Q: The target is the preprotein translocase subunit SecB from Eubacterium: MGELTFKGLKVDELDLTNKIEGQVELDISQRASFNVKYSNDNLHCMANLTIDMMEKTHPMDFNFKISATALFDCEEGMDKKEIHKKAYDEIYPHVRALVITFMVNSGLPPIVIPKVKMDESNIKIEENKKIEDNNLYS

The starting design is a 74-residue minibinder: SISLPEILLALQDLIEELIDAAIEELDEDDDEEEEEFEAEERRPGGGITIKLKVRVRRRRNRIEVEIDLKIRRN

A model of the two together, with the target as the first chain:
């Protein structure tokens, strides 16, 4: 069993435009994207969670984006699918709290994409080195 | 006589169910799945329409979730 050690969180981007006045219909798009990047020695990784939201009828009048990156030390030989799952479980509550804070203070219902229940069977990891035929034909 | 807090709680549970369903439908050949929900209630003096769409997209080292929620009064 491997250990993933959380080293810190950095908010990379936080943007909010809120120019909506009066009553509006609720027509909202929200997206959450989570990804992991690994160091070349596989002993460190960076996990990013980005959440954005817009009011679709007047997208220039209301939009919101937060992007945050967490740094981890990875135990040698640790399974990457396990890293992906554990990193998500660590970063999600931090970002969720920020998003809820901005939604409530913007006069919107605090509806946030729920935490995805990740299963290693549903996680796709980058393949190792592919054989390139072009290099073989020179 | 359904209160707004009850509606919001039901929507969050529904969003989670739709995400779970979309994730269960992912397989080796399909890296994107979508689920939808629509409901309409008509009453004298006005009604309510709710449309909810959830999309899950899987990439290498990445998972993306999108929700579209529309609530209209008629």

How does it sit?

A: All structures here, and all effects on binding, are computed from a model's judgment of the interface, not measured. The binder's third strand pairs backbone to backbone with target Leu26 through Phe34. Its first helix lies across target Pro109, Ile111, Pro114 and Val116, and the loop at binder positions 60 and 61 meets target Lys124 through Glu126.

Q: What happens with binder Arg60 to His, Val65 to His and Leu69 to Asp?

A: Arg60 rests against target Lys124 through Glu126. Val65 and Leu69 pair with the target strand, and Val65 touches target Ile113. The mutant comes out far behind in the prediction, with no reliable pose. Polar groups may suit these hydrophobic strand positions poorly.

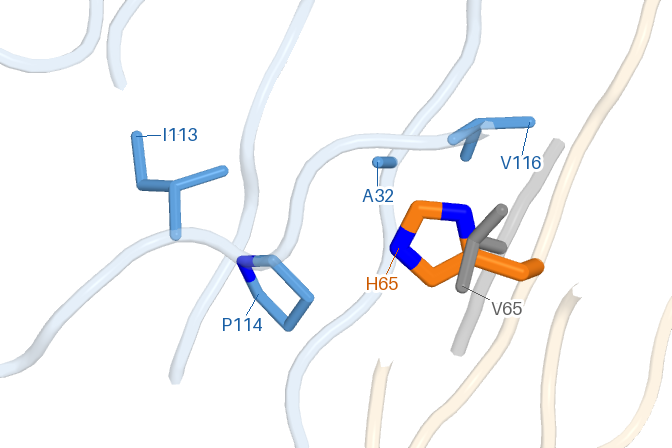
Val65 to His near target Ala32 and Ile113, with the old side chain gray, the new orange and target residues blue. In every panel, a dashed line is a polar contact in that particular model; the description keeps to bonds found in a majority of the models.

Q: And Asn61 to Leu, Leu69 to Arg and Lys70 to Arg?

A: Asn61 hydrogen-bonds to target Val36, Lys124 and Glu126, while Leu69 and Lys70 meet target Ile28 and Asp27. The predicted effect is strongly negative, and the binder's placement is uncertain. Leucine's side chain cannot hydrogen-bond, which may contribute.

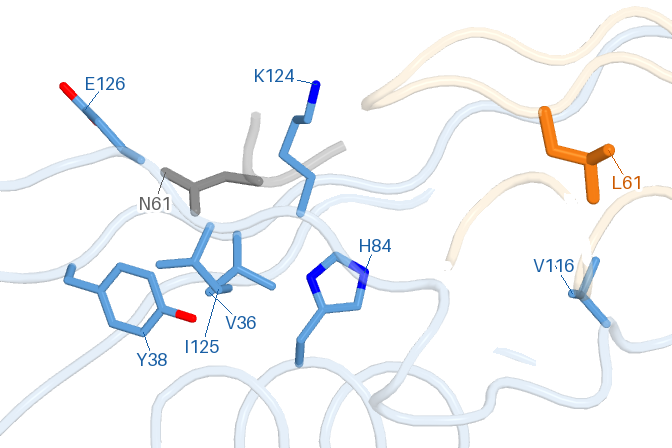
Asn61 to Leu, overlaid on the parent pose, near target Val36 and Glu126.

Q: What about Gln12 to Arg, Ile15 to Val and Leu69 to Phe?

A: Gln12 grazes target Pro114, Ile15 packs against it, and Leu69 pairs with target Ile28. This comes out far behind in the prediction. In a different pose, Arg12 hydrogen-bonds to target Tyr92 but nears target Arg96, where repulsion is possible. Val15 leaves the proline.

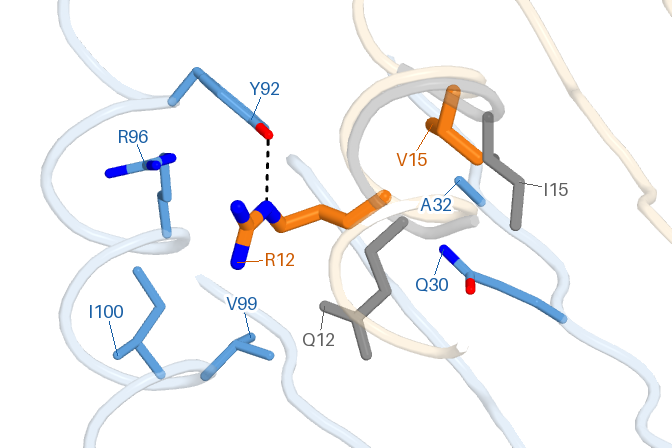
Gln12 to Arg and Ile15 to Val, overlaid in the new pose, near target Gln30, Tyr92 and Arg96.

Q: Glu16 to Ala, Glu66 to Asp and Ile67 to Tyr?

A: Glu16 forms a salt bridge with target Lys117, Glu66 touches target Arg31, and Ile67 touches target Gln30 and Ile113. The predicted effect is strongly negative. The bridge disappears and Tyr67 trades target Ile113 for Pro114, its bulk perhaps explaining a shifted pose.

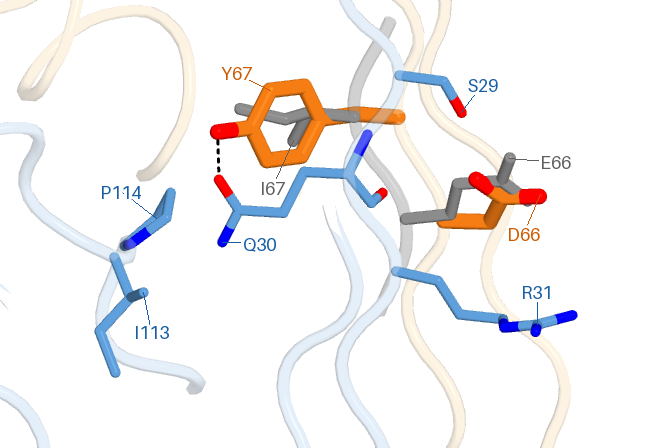
Ile67 to Tyr and Glu66 to Asp near target Gln30, Arg31 and Ile113.

Q: How do Leu11 to Glu, Glu66 to Gln and Leu69 to Phe fare?

A: Leu11 skims target Ile111, while Glu66 and Leu69 meet target Arg31 and Ile28. The mutant comes out behind in the prediction. Phe69 stays paired, but Glu11 and Gln66 make little contact, suggesting looser packing.

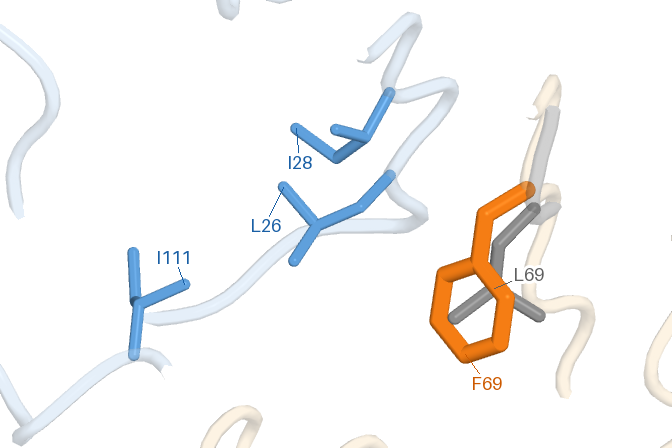
Leu69 to Phe near target Leu26, Ile28 and Ile111.

Q: And Ile63 to Val, Asp68 to Ser and Leu69 to Phe?

A: Ile63 sits against target Phe34 and Met118, Asp68 bonds with target Ser29 and Lys56, and Leu69 pairs with target Ile28. The predicted effect is negative. The pose changes, and lost packing at Val63 and lost bonds at Ser68 may outweigh Phe69's new packing against target Ile28.

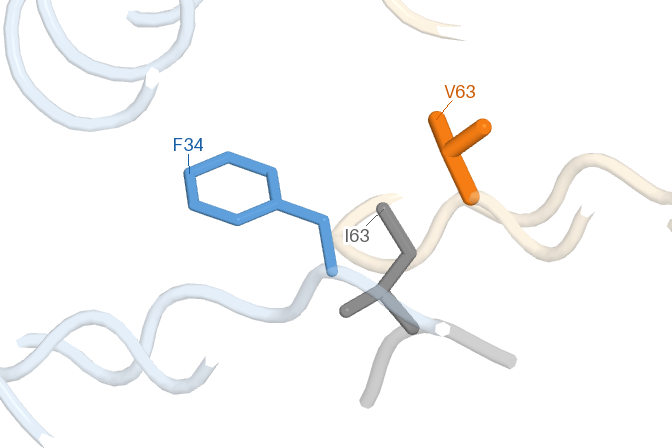
Ile63 to Val, overlaid in the new pose, beside target Phe34.

Q: Glu64 to Trp, Ile67 to His and Lys70 to Tyr?

A: The originals touch target Ser33, Ile113 and Asp27, respectively. This mutant comes out far behind in the prediction and has no dependable pose. Histidine may be too polar for Ile67's place.

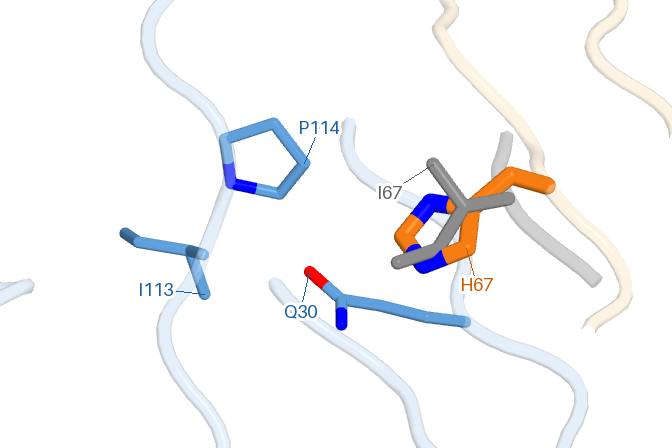
Ile67 to His near target Gln30, Ile113 and Pro114.

Q: What of Ile19 to Gly, Arg59 to Tyr and Ile71 to Arg?

A: The isoleucines cover target Pro114 and Leu26, and Arg59 brushes target Lys124. The predicted effect is strongly negative, leaving the pose unresolved. Removing hydrophobic support from both helix and strand is a plausible cause.

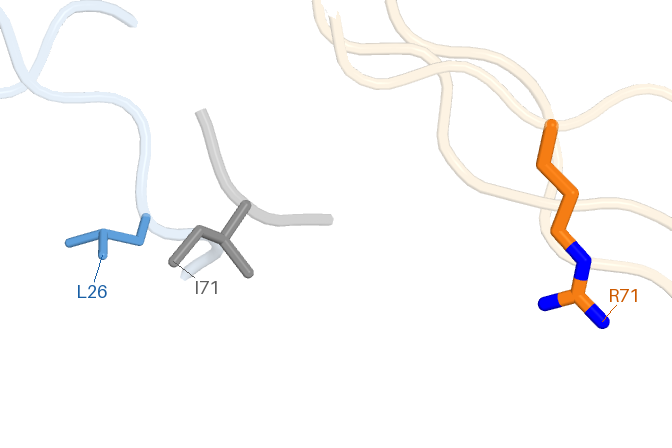
Ile71 to Arg, overlaid on the parent pose, beside target Leu26.

Q: Glu16 to Tyr, Ile23 to Leu and Arg60 to Gly?

A: Glu16 bridges to target Lys117, Ile23 touches target Val116 and Asn122, and Arg60 lines target Lys124 through Glu126. In the prediction, this comes out far behind. Tyr16 loses the bridge and binder Asn61 its bonds to target Glu126, perhaps because glycine loosens the loop.

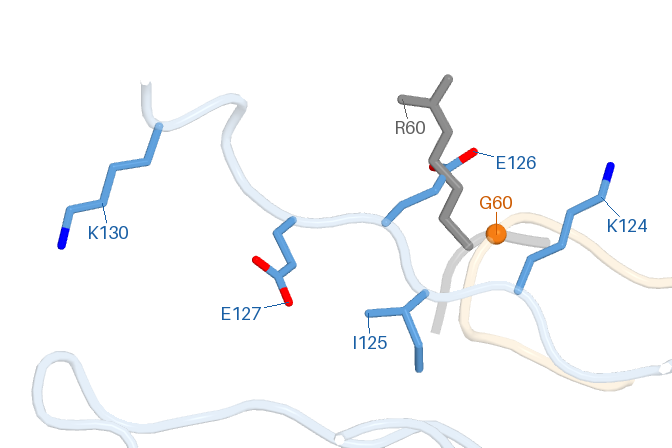
Arg60 to Gly near target Lys124, Ile125 and Glu126.

Q: And Gln12 to Trp, Asn61 to Met and Ile63 to Met?

A: Gln12 makes only glancing contact, Asn61 bonds to target Glu126, and Ile63 meets target Phe34 and Met118. The predicted effect is strongly negative, with no clear placement. Losing Asn61's amide may matter, though it is not isolated.

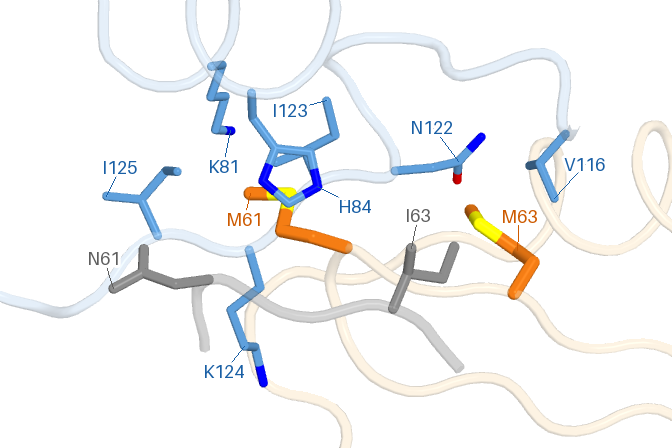
Asn61 to Met and Ile63 to Met, overlaid on the parent pose, near target His84, Val116 and Lys124.

Q: Ile23 to Asn, Ile63 to Trp and Leu69 to Met?

A: Their partners include target Val116, Phe34 and Ile28, respectively. The mutant comes out far behind in the prediction. Asn23 loses contact, and although Trp63 reaches target Ala32 and Tyr88, its size may force the accompanying shift, which costs contacts with target Lys124.

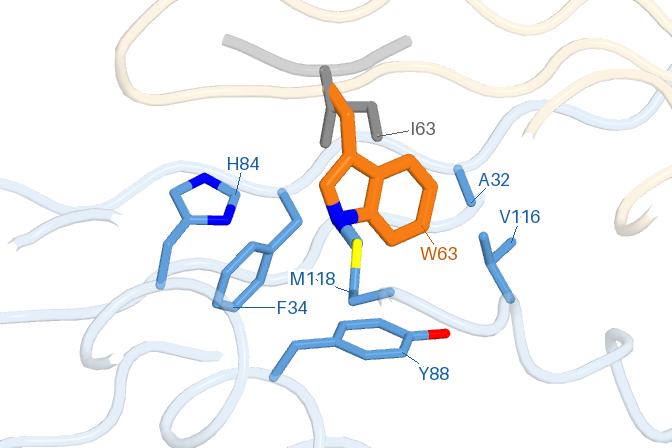
Ile63 to Trp, overlaid in the new pose, near target Phe34, Tyr88 and Met118.

Q: What about Leu8 to Phe, Ile23 to Leu and Ile63 to Leu?

A: Leu8 touches target Pro109 and Ile111, Ile23 target Val116 and Asn122, and Ile63 target Phe34 and Met118. This comes out ahead in the prediction and becomes the parent sequence. Phe8 adds target Leu26 and Pro110, while both new leucines meet target Val116. Better hydrophobic fit seems likely, but no single replacement can be credited.

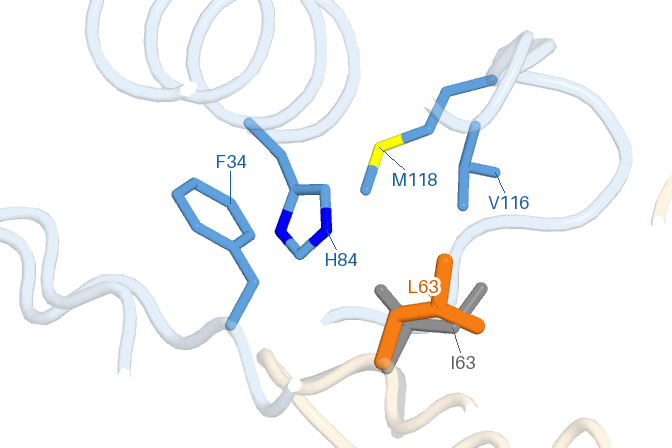
Ile63 to Leu near target Phe34, Val116 and Met118.

Q: From there, Gln12 to Glu, Leu63 to Ile and Ile67 to Val?

A: Gln12 now bonds to target Val112's backbone, Leu63 touches target Val116 and Met118, and Ile67 target Gln30 and Ile113. The predicted effect is roughly neutral, so the parent sequence stays. Glu12 bridges to target Arg96, and the conservative strand replacements keep target Met118 and Ile113 covered, so gains and losses may balance.

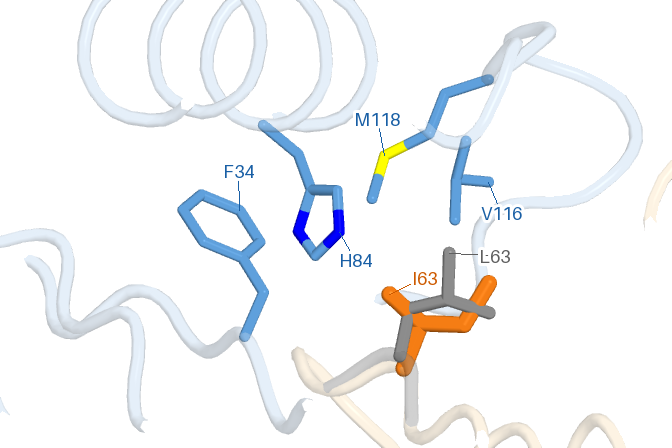
Leu63 to Ile near target Phe34, Val116 and Met118.

Q: Glu28 to Tyr, Asp31 to Tyr and Arg73 to Ile?

A: Glu28 grazes target Lys124, Asp31 bridges to it, and Arg73 skims target Val24. The predicted effect is strongly negative. Ile73 pairs with that valine's backbone, but losing the acids near the lysine probably costs more.

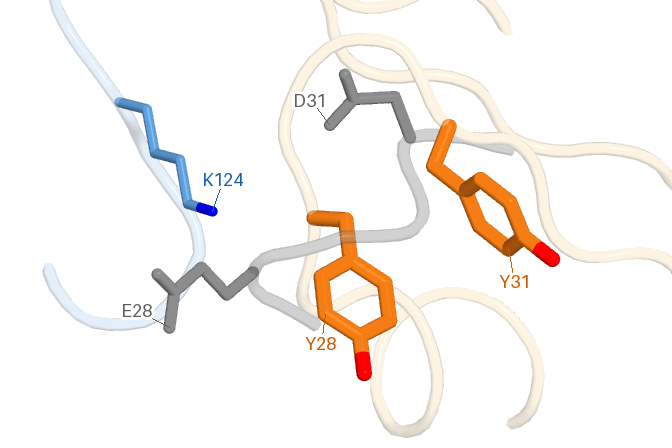
Glu28 to Tyr and Asp31 to Tyr, overlaid in the new pose, near target Lys124.

Q: And Leu9 to His, Glu16 to Pro and Asn61 to Asp?

A: Leu9 has no lasting contact, while Glu16 and Asn61 bond with target Lys117 and Glu126. This comes out far behind in the prediction, and those bonds vanish. Proline may distort the helix, and target Glu126 may repel Asp61.

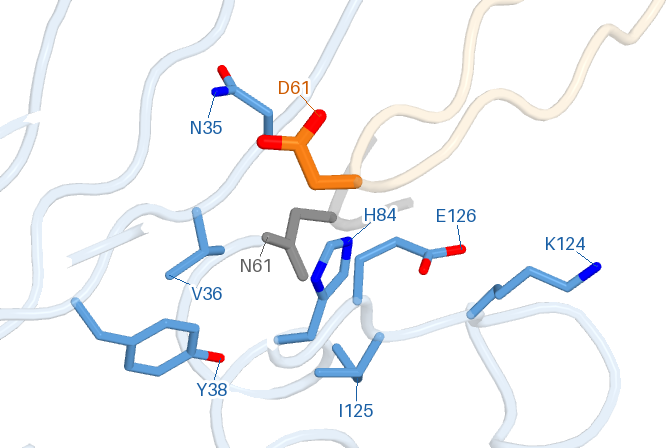
Asn61 to Asp near target Val36, Lys124 and Glu126.

Q: Glu16 to Gly, Leu23 to Lys and Arg60 to Tyr?

A: Glu16 bridges to target Lys117, Leu23 touches target Val116, and Arg60 target Ile125 and Glu126. The predicted effect is strongly negative. Lys23 bonds to target Lys117's backbone and Tyr60 retains target Glu126, apparently too little to offset the lost bridge and packing.

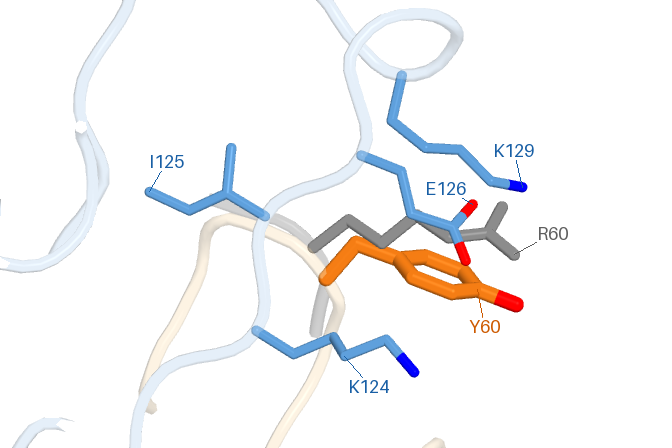
Arg60 to Tyr near target Lys124, Ile125 and Glu126.

Q: How about Arg60 to Pro, Leu63 to Met and Asp68 to Arg?

A: Arg60 touches target Ile125 and Glu126, Leu63 target Val116 and Met118, and Asp68 bridges to target Lys56. The predicted effect is positive, and all three enter the parent sequence. Pro60 rests on target Lys124 and Glu126, Met63 reaches target Asn122, and Arg68 bridges to target Asp27. A stiffer loop, longer reach or new charge pairing could each help.

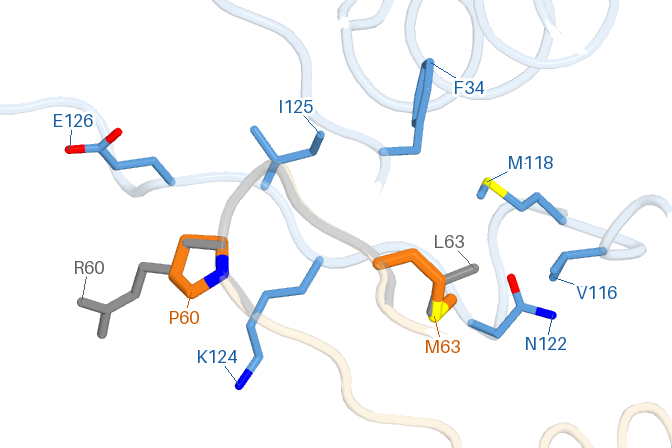
Leu63 to Met and Arg60 to Pro near target Met118, Asn122 and Glu126.

Q: And Gln12 to Arg, Arg59 to Ala and Arg73 to Ile?

A: Gln12 bonds to target Val112, while the arginines brush target Lys124 and Val24. The mutant comes out behind in the prediction. Ile73 gains backbone pairing, but Arg12 swaps the hydrogen bond for contact with target Pro110 and Ile111, probably poor neighbors for a charge.

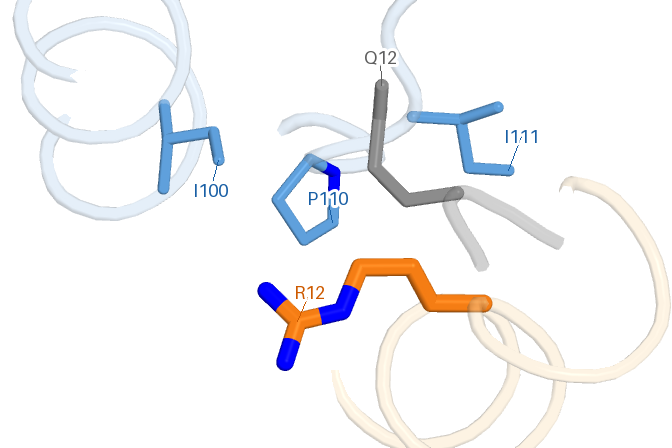
Gln12 to Arg, overlaid in the new pose, near target Pro110 and Ile111.

Q: Which design is best overall?

A: The predictions favor the one carrying Phe8, Leu23, Pro60, Met63 and Arg68: SISLPEIFLALQDLIEELIDAALEELDEDDDEEEEEFEAEERRPGGGITIKLKVRVRRRPNRMEVEIRLKIRRN

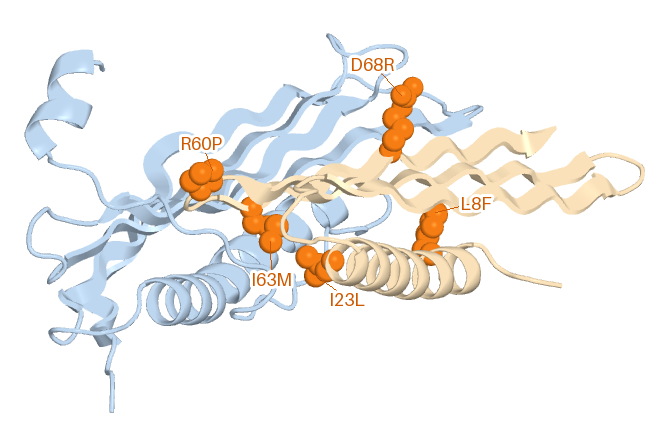
The final complex, with the target pale blue, the binder pale orange and side chains changed from the start as orange spheres.

Q: What does this target want from a binder?

A: Because the replacements come in groups, preferences at single positions are inferred. The predictions favor a paired strand with hydrophobic side chains at binder positions 63, 65, 67, 69 and 71, with methionine, leucine or isoleucine at 63. They also favor a hydrophobic helix face at 8, 15, 19 and 23, covering target Pro109 through Val116.

Around that core, they favor Asn61's hydrogen bonds and salt bridges from binder Glu16, Asp31 and Arg68 to target Lys117, Lys124 and Asp27. They disfavor mutants that put charges or large rings on the strand's hydrophobic face, put glycine or proline at the helix's contact positions, or replace Glu16 or Asn61.